A protein surface that mixes nonpolar side chains with charges and loop backbone poses a chemical problem: a partner must cover the greasy parts without burying polar groups that it cannot satisfy. The surface here belonged to a glycine-rich domain-containing protein from Streptomyces, and the partner was a 90-residue helical minibinder. All structures and changes in binding were computed, and none was checked by measurement.

Target sequence, possibly a single domain: MLTVSDLISPAAFLSVVGTVQDANPGMDGGMAQRIASEGLKFVVACAKMPDVALAPSRVVDEGWHALILHTKAYEELCASLGDFVHHYPATTRTTTTR

Starting binder: MLSDEEKIKEIFKYVDELDDLNLRVIDAAIRDDPEGRKEALKILREKKKIIKKIAKLIDELSDESLEKFEKYNEARGGPLNNYLNYYLKV

Modelled complex:
């Protein structure tokens, strides 16, 4: 059973939450914590199922992006999971065919 | 049958469905057991079907409506961008 404290230090997690809040002025702290937590869960999910592409929602991607900015914690997290989870930016247009 | 404005609304309704399925697939995948993997794969198949419906609706839009759609997507923070990246790789 995975918890936040099993994955990254409490200090690192709070720093990630702060990054989410900085990107979203006025956001409730509880919402920022949820976003950071969902991003963390997404990385774990990708590591557990590396053979499939998991497409994050915009909200999950925001948590994942915030987590990646803490590069040392992110490297340590991926090492503990046994796989480095690469972030691929979204494409430039939603309609590339026409 | 549907007008282009109705098609655009339908697309974003499907995006909401994908967001829900995305949370559910993540929860299934982190279980790290055969039943969690089976559920995650089932949800991924459902996501693929919805993404194909979205792609078809986008393809049916006129050039004018497509520009409007792209502005709506950007105004909402680009919720479709990640899902389009996913289906282009599938």
């Amino acid at each position: 059973m995975l918890t936040v404290s099993d994955l990254i230090s409490p200090a690192a997690f709070l720093s990630v939450v702060g990054t989410v809040q900085d990107a979203n002025p006025g956001m409730d702290g509880g919402m920022a914590q949820r976003i950071a937590s969902e991003g963390l869960k997404f990385v774990v999910a990708c590591a557990k199922m590396p053979d499939v592409a998991l497409a994050p929602s915009r909200v999950v991607d925001e948590g994942w992006h915030a987590l990646i900015l803490h590069t040392k914690a992110y490297e340590e997290l991926c090492a503990s999971l046994g796989d480095f989870v690469h972030h691929y930016p979204a494409t430039t247009r939603t309609t590339t065919t026409r | 049958m549907l007008s282009d404005e109705e098609k655009i609304k339908e697309i974003f309704k499907y995006v909401d469905e994908l967001d829900d399925l995305n949370l559910r697939v993540i929860d299934a995948a982190i279980r790290d057991d055969p039943e969690g993997r089976k559920e995650a794969l089932k949800i991924l198949r459902e996501k693929k079907k919805i993404i194909k419906k979205i792609a078809k609706l986008i393809d049916e839009l006129s050039d004018e409506s497509l520009e409007k759609f792209e502005k709506y997507n950007e105004a909402r923070g680009g919720p479709l961008n990640n899902y389009l990246n996913y289906y282009l790789k599938v």

In the starting model, the binder's first helix lay against the target helix bearing E38, K41 and A45. Its second and fourth helices met the target stretch from M49 to D61, and its third reached toward the target's C-terminal end. Each candidate was made from the running best and compared with it.

The first candidate carried N22->D/R37->F/Y83->E. In the binder, N22 had rested on target P56, R37 on target M49, and Y83 on target A55 and S57. What these edits produced was weaker predicted binding. No reliable pose emerged. Placing two carboxylates beside uncharged loop residues may have been costly, but the edits could not be judged separately.

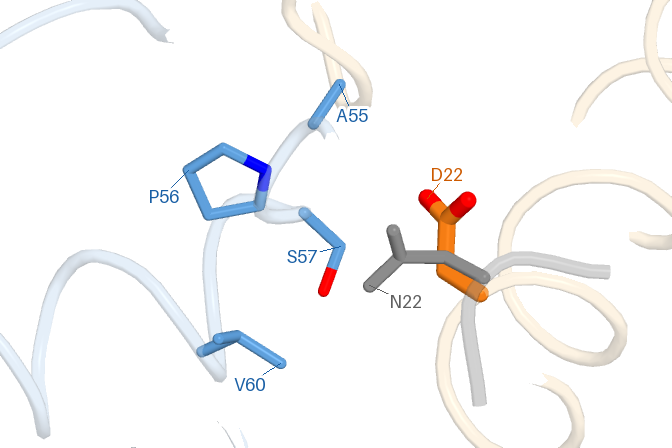
The N22->D edit near target A55, P56, S57 and V60, with the old side chain in gray, the new one in orange and target residues in blue. Throughout, dashed lines are the polar contacts of just the one model drawn; the description keeps to bonds found in a majority of the models.

Next came L44->V/I58->N, both in the binder's second helix. L44 had packed against target V52 and L54, while I58 had no lasting contact. With these edits in place, the binder roughly matched the running best in predicted binding. The shorter valine kept V52 but lost L54, and the asparagine made no steady contact, suggesting some tolerance at both positions. The edits were not kept.

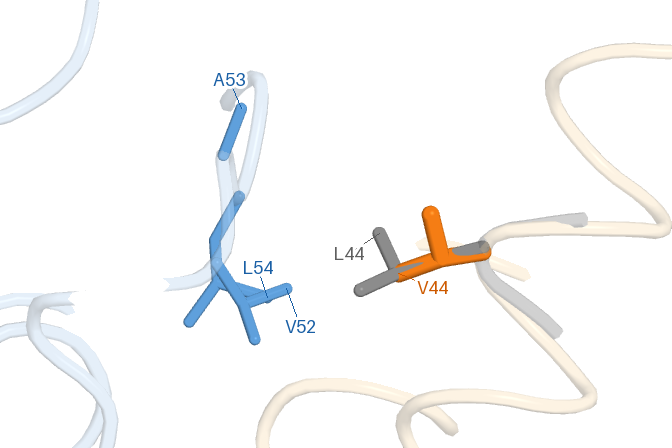
The L44->V edit beside target V52, A53 and L54.

The edit N73->Q lengthened a third-helix side chain that had no steady contact with the target. Predicted binding, given this edit, dropped. The glutamine found no partner either, but the pose shifted: binder N82 lost its hydrogen bonds to target D61 and the P56 backbone, and binder Y86 left target A55. Those losses could account for the drop, although the contacts did not explain why the binder moved.

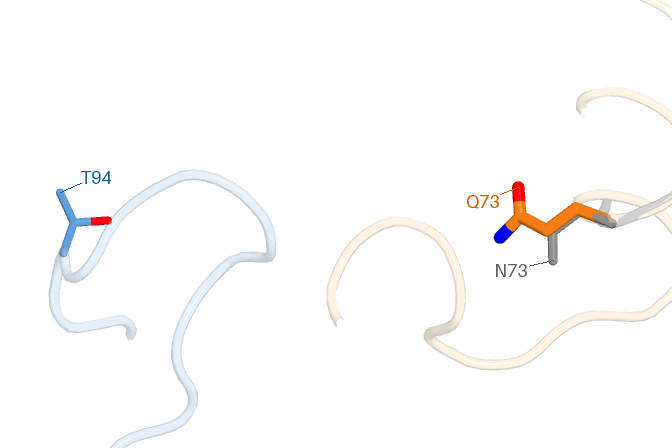
The N73->Q edit, with target T94.

In L23->Y/D32->Q/E60->Y, binder L23 had packed on target E38, binder D32 had formed a salt bridge with target K48, and binder E60 had no regular partner. Predicted affinity after these edits was essentially unchanged. Y23 reached target V60 as well as E38, Q32 exchanged the salt bridge for packing and a backbone hydrogen bond with target M1, and Y60 stayed free. Binder I26 lost target A45. Gains and losses may have cancelled, and the starting design remained the running best.

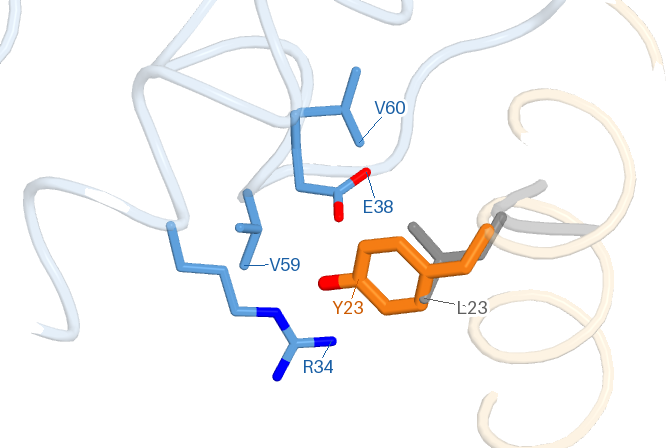
The L23->Y edit among target R34, E38, V59 and V60.

The edit P79->S altered a binder loop where proline had only grazed target R58. Introduced into this binder, it was a predicted improvement for binding. The serine formed a hydrogen bond to the backbone of R58. Proline has neither a hydroxyl nor an amide hydrogen to donate, so the new bond was a plausible source of the gain. This candidate became the running best.

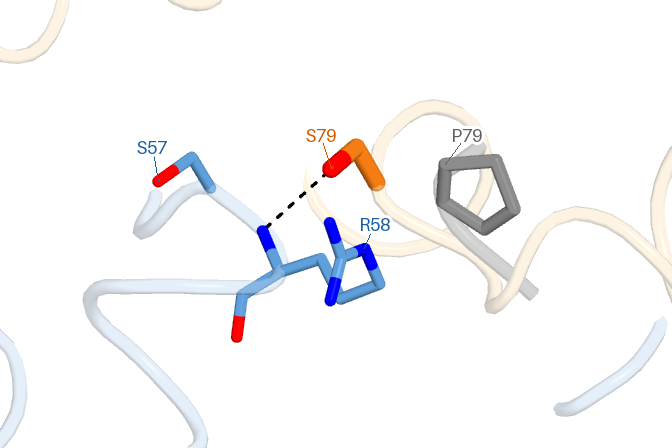
The P79->S edit beside target S57 and R58.

The following candidate combined N22->F/I26->Y/D59->T. Binder N22 had touched target P56, binder I26 had nestled among target K41, F42 and V60, and binder D59 had no steady contact. What the combination produced was much weaker predicted binding, and no convincing pose was found. Two aromatic rings on neighboring turns of the first helix may have been too bulky for it to seat against the target.

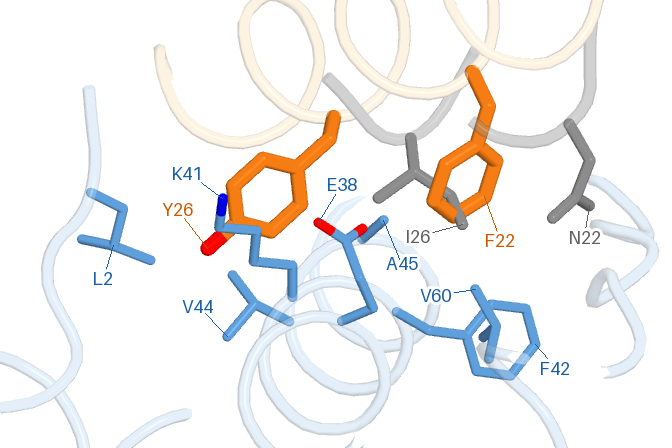
The I26->Y and N22->F edits, with target E38, K41, F42, A45 and V60.

The edit I30->L changed the branching of a binder side chain that had packed on target K41, V44 and A45. With it in place, the binder was predicted to underperform the running best. Leucine touched the same residues, but binder L23 lost target E38. The different shape may have nudged the helix in this particular sequence, though the contacts offered little explanation.

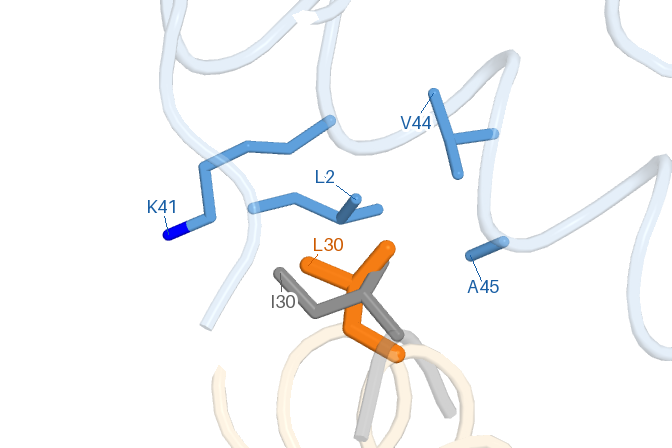
The I30->L edit facing target L2, K41, V44 and A45.

In the binder's fourth helix, Y86->H replaced a ring that had lain on target A55 and P56. Predicted binding, given this edit, fell. Histidine held no steady contact. Binder S79 also lost its bond to target R58, Y83 left target A55, and L84 left target T94. A smaller, more polar ring probably covered this nonpolar patch too poorly to steady the surrounding interface.

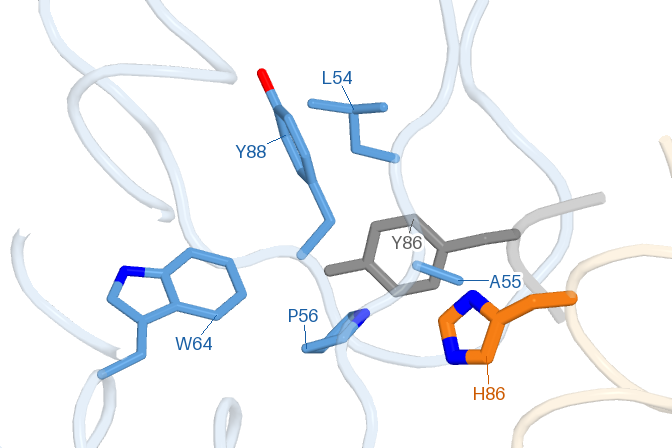
The Y86->H edit near target L54, A55, P56, W64 and Y88.

Another candidate carried I26->M/I58->T/N81->R. Binder I26 had packed on target K41, F42 and V60, binder I58 had brushed target T94, and binder N81 had packed on target T92 and hydrogen-bonded to its backbone. Predicted affinity after these edits was sharply reduced, with no dependable pose. Flexible methionine may have fitted less well than compact isoleucine, or long arginine may have disrupted the contact with T92.

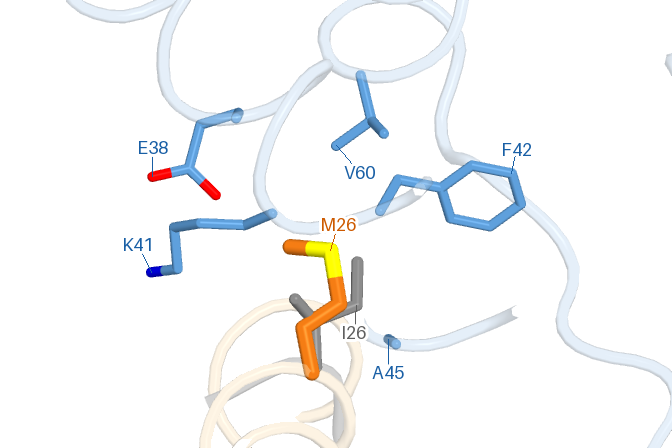
The I26->M edit among target E38, K41, F42, A45 and V60.

Then came L23->Y/S62->D/Y86->W. Binder L23 had touched target E38, binder S62 had no lasting partner, and binder Y86 had covered target A55 and P56. Introduced together, the edits were a predicted improvement. Y23 again added target V60, while D62 stayed unengaged. W86 packed along target A53, L54 and A55 and hydrogen-bonded to the A53 backbone, although binder L44 lost target V52. Tryptophan offers a broad face and a ring NH donor, which seemed to suit this loop, but its share of the gain was not isolated. All three edits were carried forward.

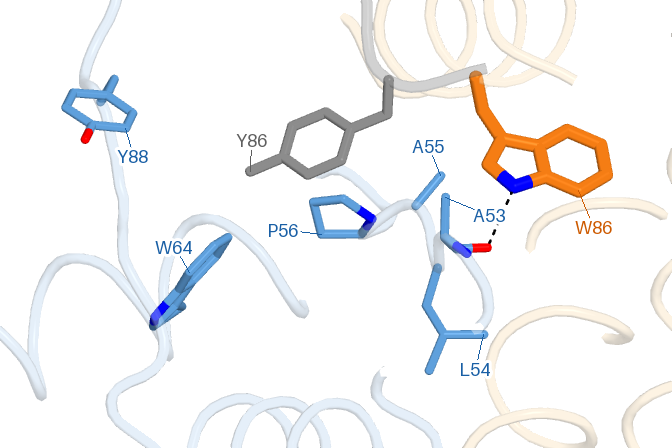
The Y86->W edit, with target A53, L54, A55, P56, W64 and Y88.

In I30->F/R76->E/Y83->I, binder I30 had sat on target K41, V44 and A45, binder R76 had skimmed target R58, and binder Y83 had lain on target A55 and S57. What this set produced was far weaker predicted binding. The model gave no trustworthy pose. Crowding at position 30 and loss of the ring at position 83 were both possible causes, and any attraction between glutamate and R58 evidently did not compensate.

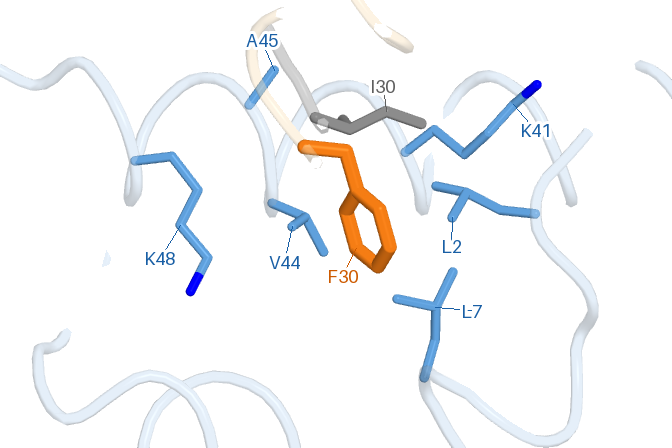
The I30->F edit near target L2, L7, K41, V44, A45 and K48.

The next candidate was N22->T/I30->L/A75->E. By then binder N22 was hydrogen-bonded to the backbone of target A55, binder I30 still packed on target K41, V44 and A45, and binder A75 had no steady contact. With these edits in place, the binder was predicted to outperform the running best. T22 packed on target P56 and S57, L30 added target V4 to the old contacts, and E75 remained free. Binder L66 gained target R98, while S79 lost its bond to target R58. Since I30->L alone had been unfavorable, its effect probably depended on the surrounding sequence, or the other edits outweighed it. All three were kept.

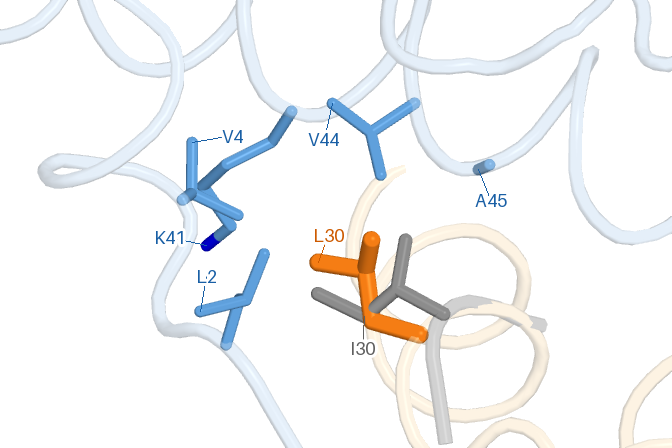
The I30->L edit among target L2, V4, K41, V44 and A45.

The pair G77->I/W86->T replaced a binder glycine that had barely met target R58 and the tryptophan spanning target A53, A55 and P56. Predicted binding, given these edits, dropped steeply. I77 packed on R58, but T86 lost steady contact and the pose shifted. Binder K47 and N82 lost their bonds to the target backbone, and binder R76 came close to the like-charged R58, despite new packing by binder D19 and Y23. Removing the large ring was a likely cause, in keeping with the histidine result, though isoleucine might also have strained the glycine loop.

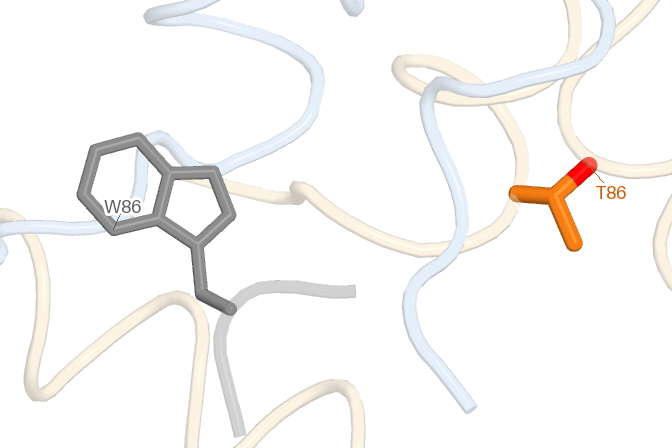
The W86->T edit, with the old binder laid onto the new pose and no target residue close enough to be drawn.

The edit Y83->S removed a binder ring that had been resting on target S57. Predicted affinity after this edit was greatly reduced. The binder moved, leaving the serine only grazing target R34. Binder Y87 picked up target A55, but R37 lost target M49, K47 lost its bond to the A55 backbone, and L66 lost target R98. Such scattered losses from a single edit suggested that the tyrosine helped set the whole binding orientation.

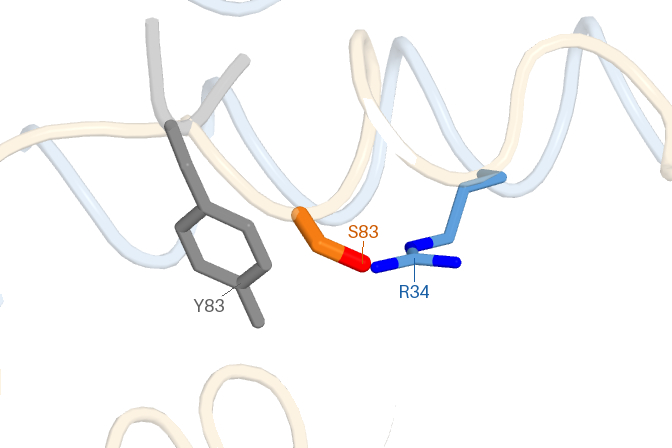
The Y83->S edit, with target R34 and the old binder laid onto the new pose.

In N85->D/V90->T, binder N85 had only lightly touched target A90, and binder V90 had done the same with target A53. Introduced into this binder, the pair was a predicted improvement. T90 remained marginal, whereas D85 packed on target A90 and T92 and hydrogen-bonded to T92 and to the backbone of T91 and T92. Binder F69 and E70 also engaged target T94, and L88 reached T92. A carboxylate is well suited to accepting bonds from backbone NH and hydroxyl groups, making D85 the likelier contributor, though it was not tried alone. Both edits were retained.

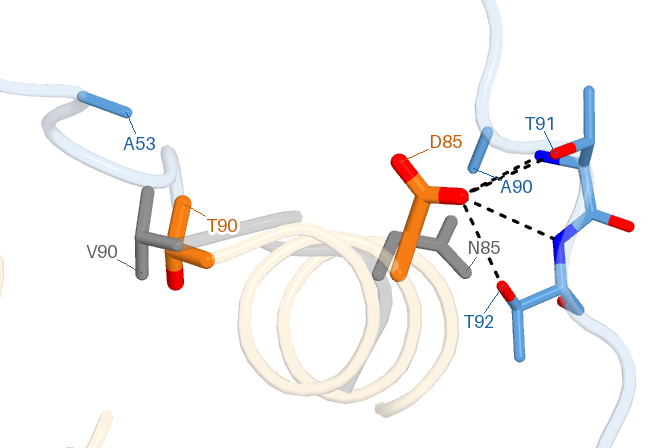
The N85->D and V90->T edits, with target A53, A90, T91 and T92.

The pair L66->E/Y83->F changed a binder leucine that had packed on target R98 and the tyrosine on target S57. What it produced was much weaker predicted binding. F83 still packed on S57, but E66 made no steady contact, despite the prospect of a salt bridge. Binder L61 lost its backbone bond to R98, and F69 and E70 lost target T94. The losses pointed toward position 66, where leucine may have braced the nonpolar part of the arginine, but a role for the missing tyrosine hydroxyl could not be excluded.

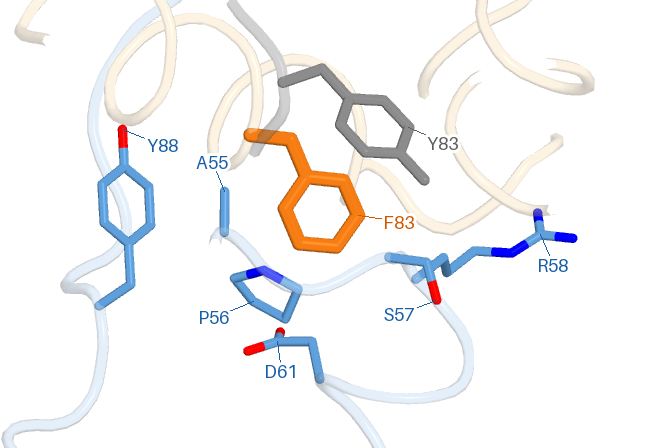
The Y83->F edit near target A55, P56, S57, R58, D61 and Y88.

The best design overall therefore carried N22->T/L23->Y/I30->L/S62->D/A75->E/P79->S/N85->D/Y86->W/V90->T. It was predicted to bind far better than the starting binder, with a confidently modelled interface.

Final binder: MLSDEEKIKEIFKYVDELDDLTYRVIDAALRDDPEGRKEALKILREKKKIIKKIAKLIDELDDESLEKFEKYNEERGGSLNNYLDWYLKT

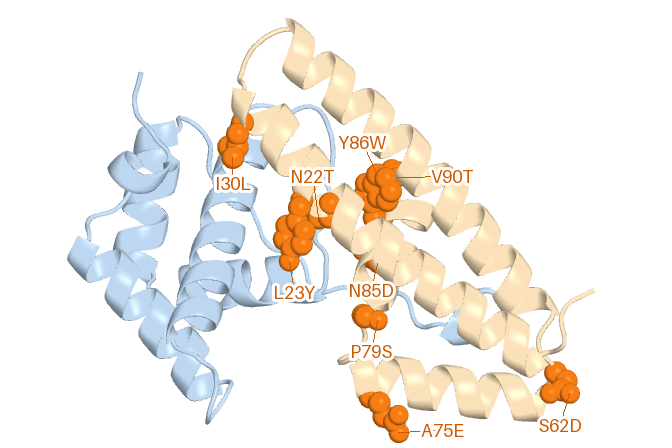
The whole final complex, with the target in pale blue, the binder in pale orange and the side chains that differ from the start as orange spheres.

Against the target helix and nearby V60, the predictions favored aliphatic side chains at binder positions 26 and 30, flanked by tyrosine at 23 and a small uncharged residue at 22. Binder D27 and D32 paired with target K41 and K48 at the edge of that patch. Along the target loop from A53 to S57, they favored a large aromatic at binder position 86 and tyrosine at 83, with K47 and N82 bonding to the target backbone. Serine at 79 helped when introduced, although its hydrogen bond did not persist. Toward the target's C-terminal end, they favored aspartate at binder position 85 for T91 and T92, and leucine at 66 against R98.

The predictions argued most directly against shrinking the rings at binder positions 83 and 86, and against glutamine at 73. With less certainty, because those edits came in groups, they also disfavored aromatics at 22, 26 and 30, methionine at 26, and trading established packing for a charge, as at 66.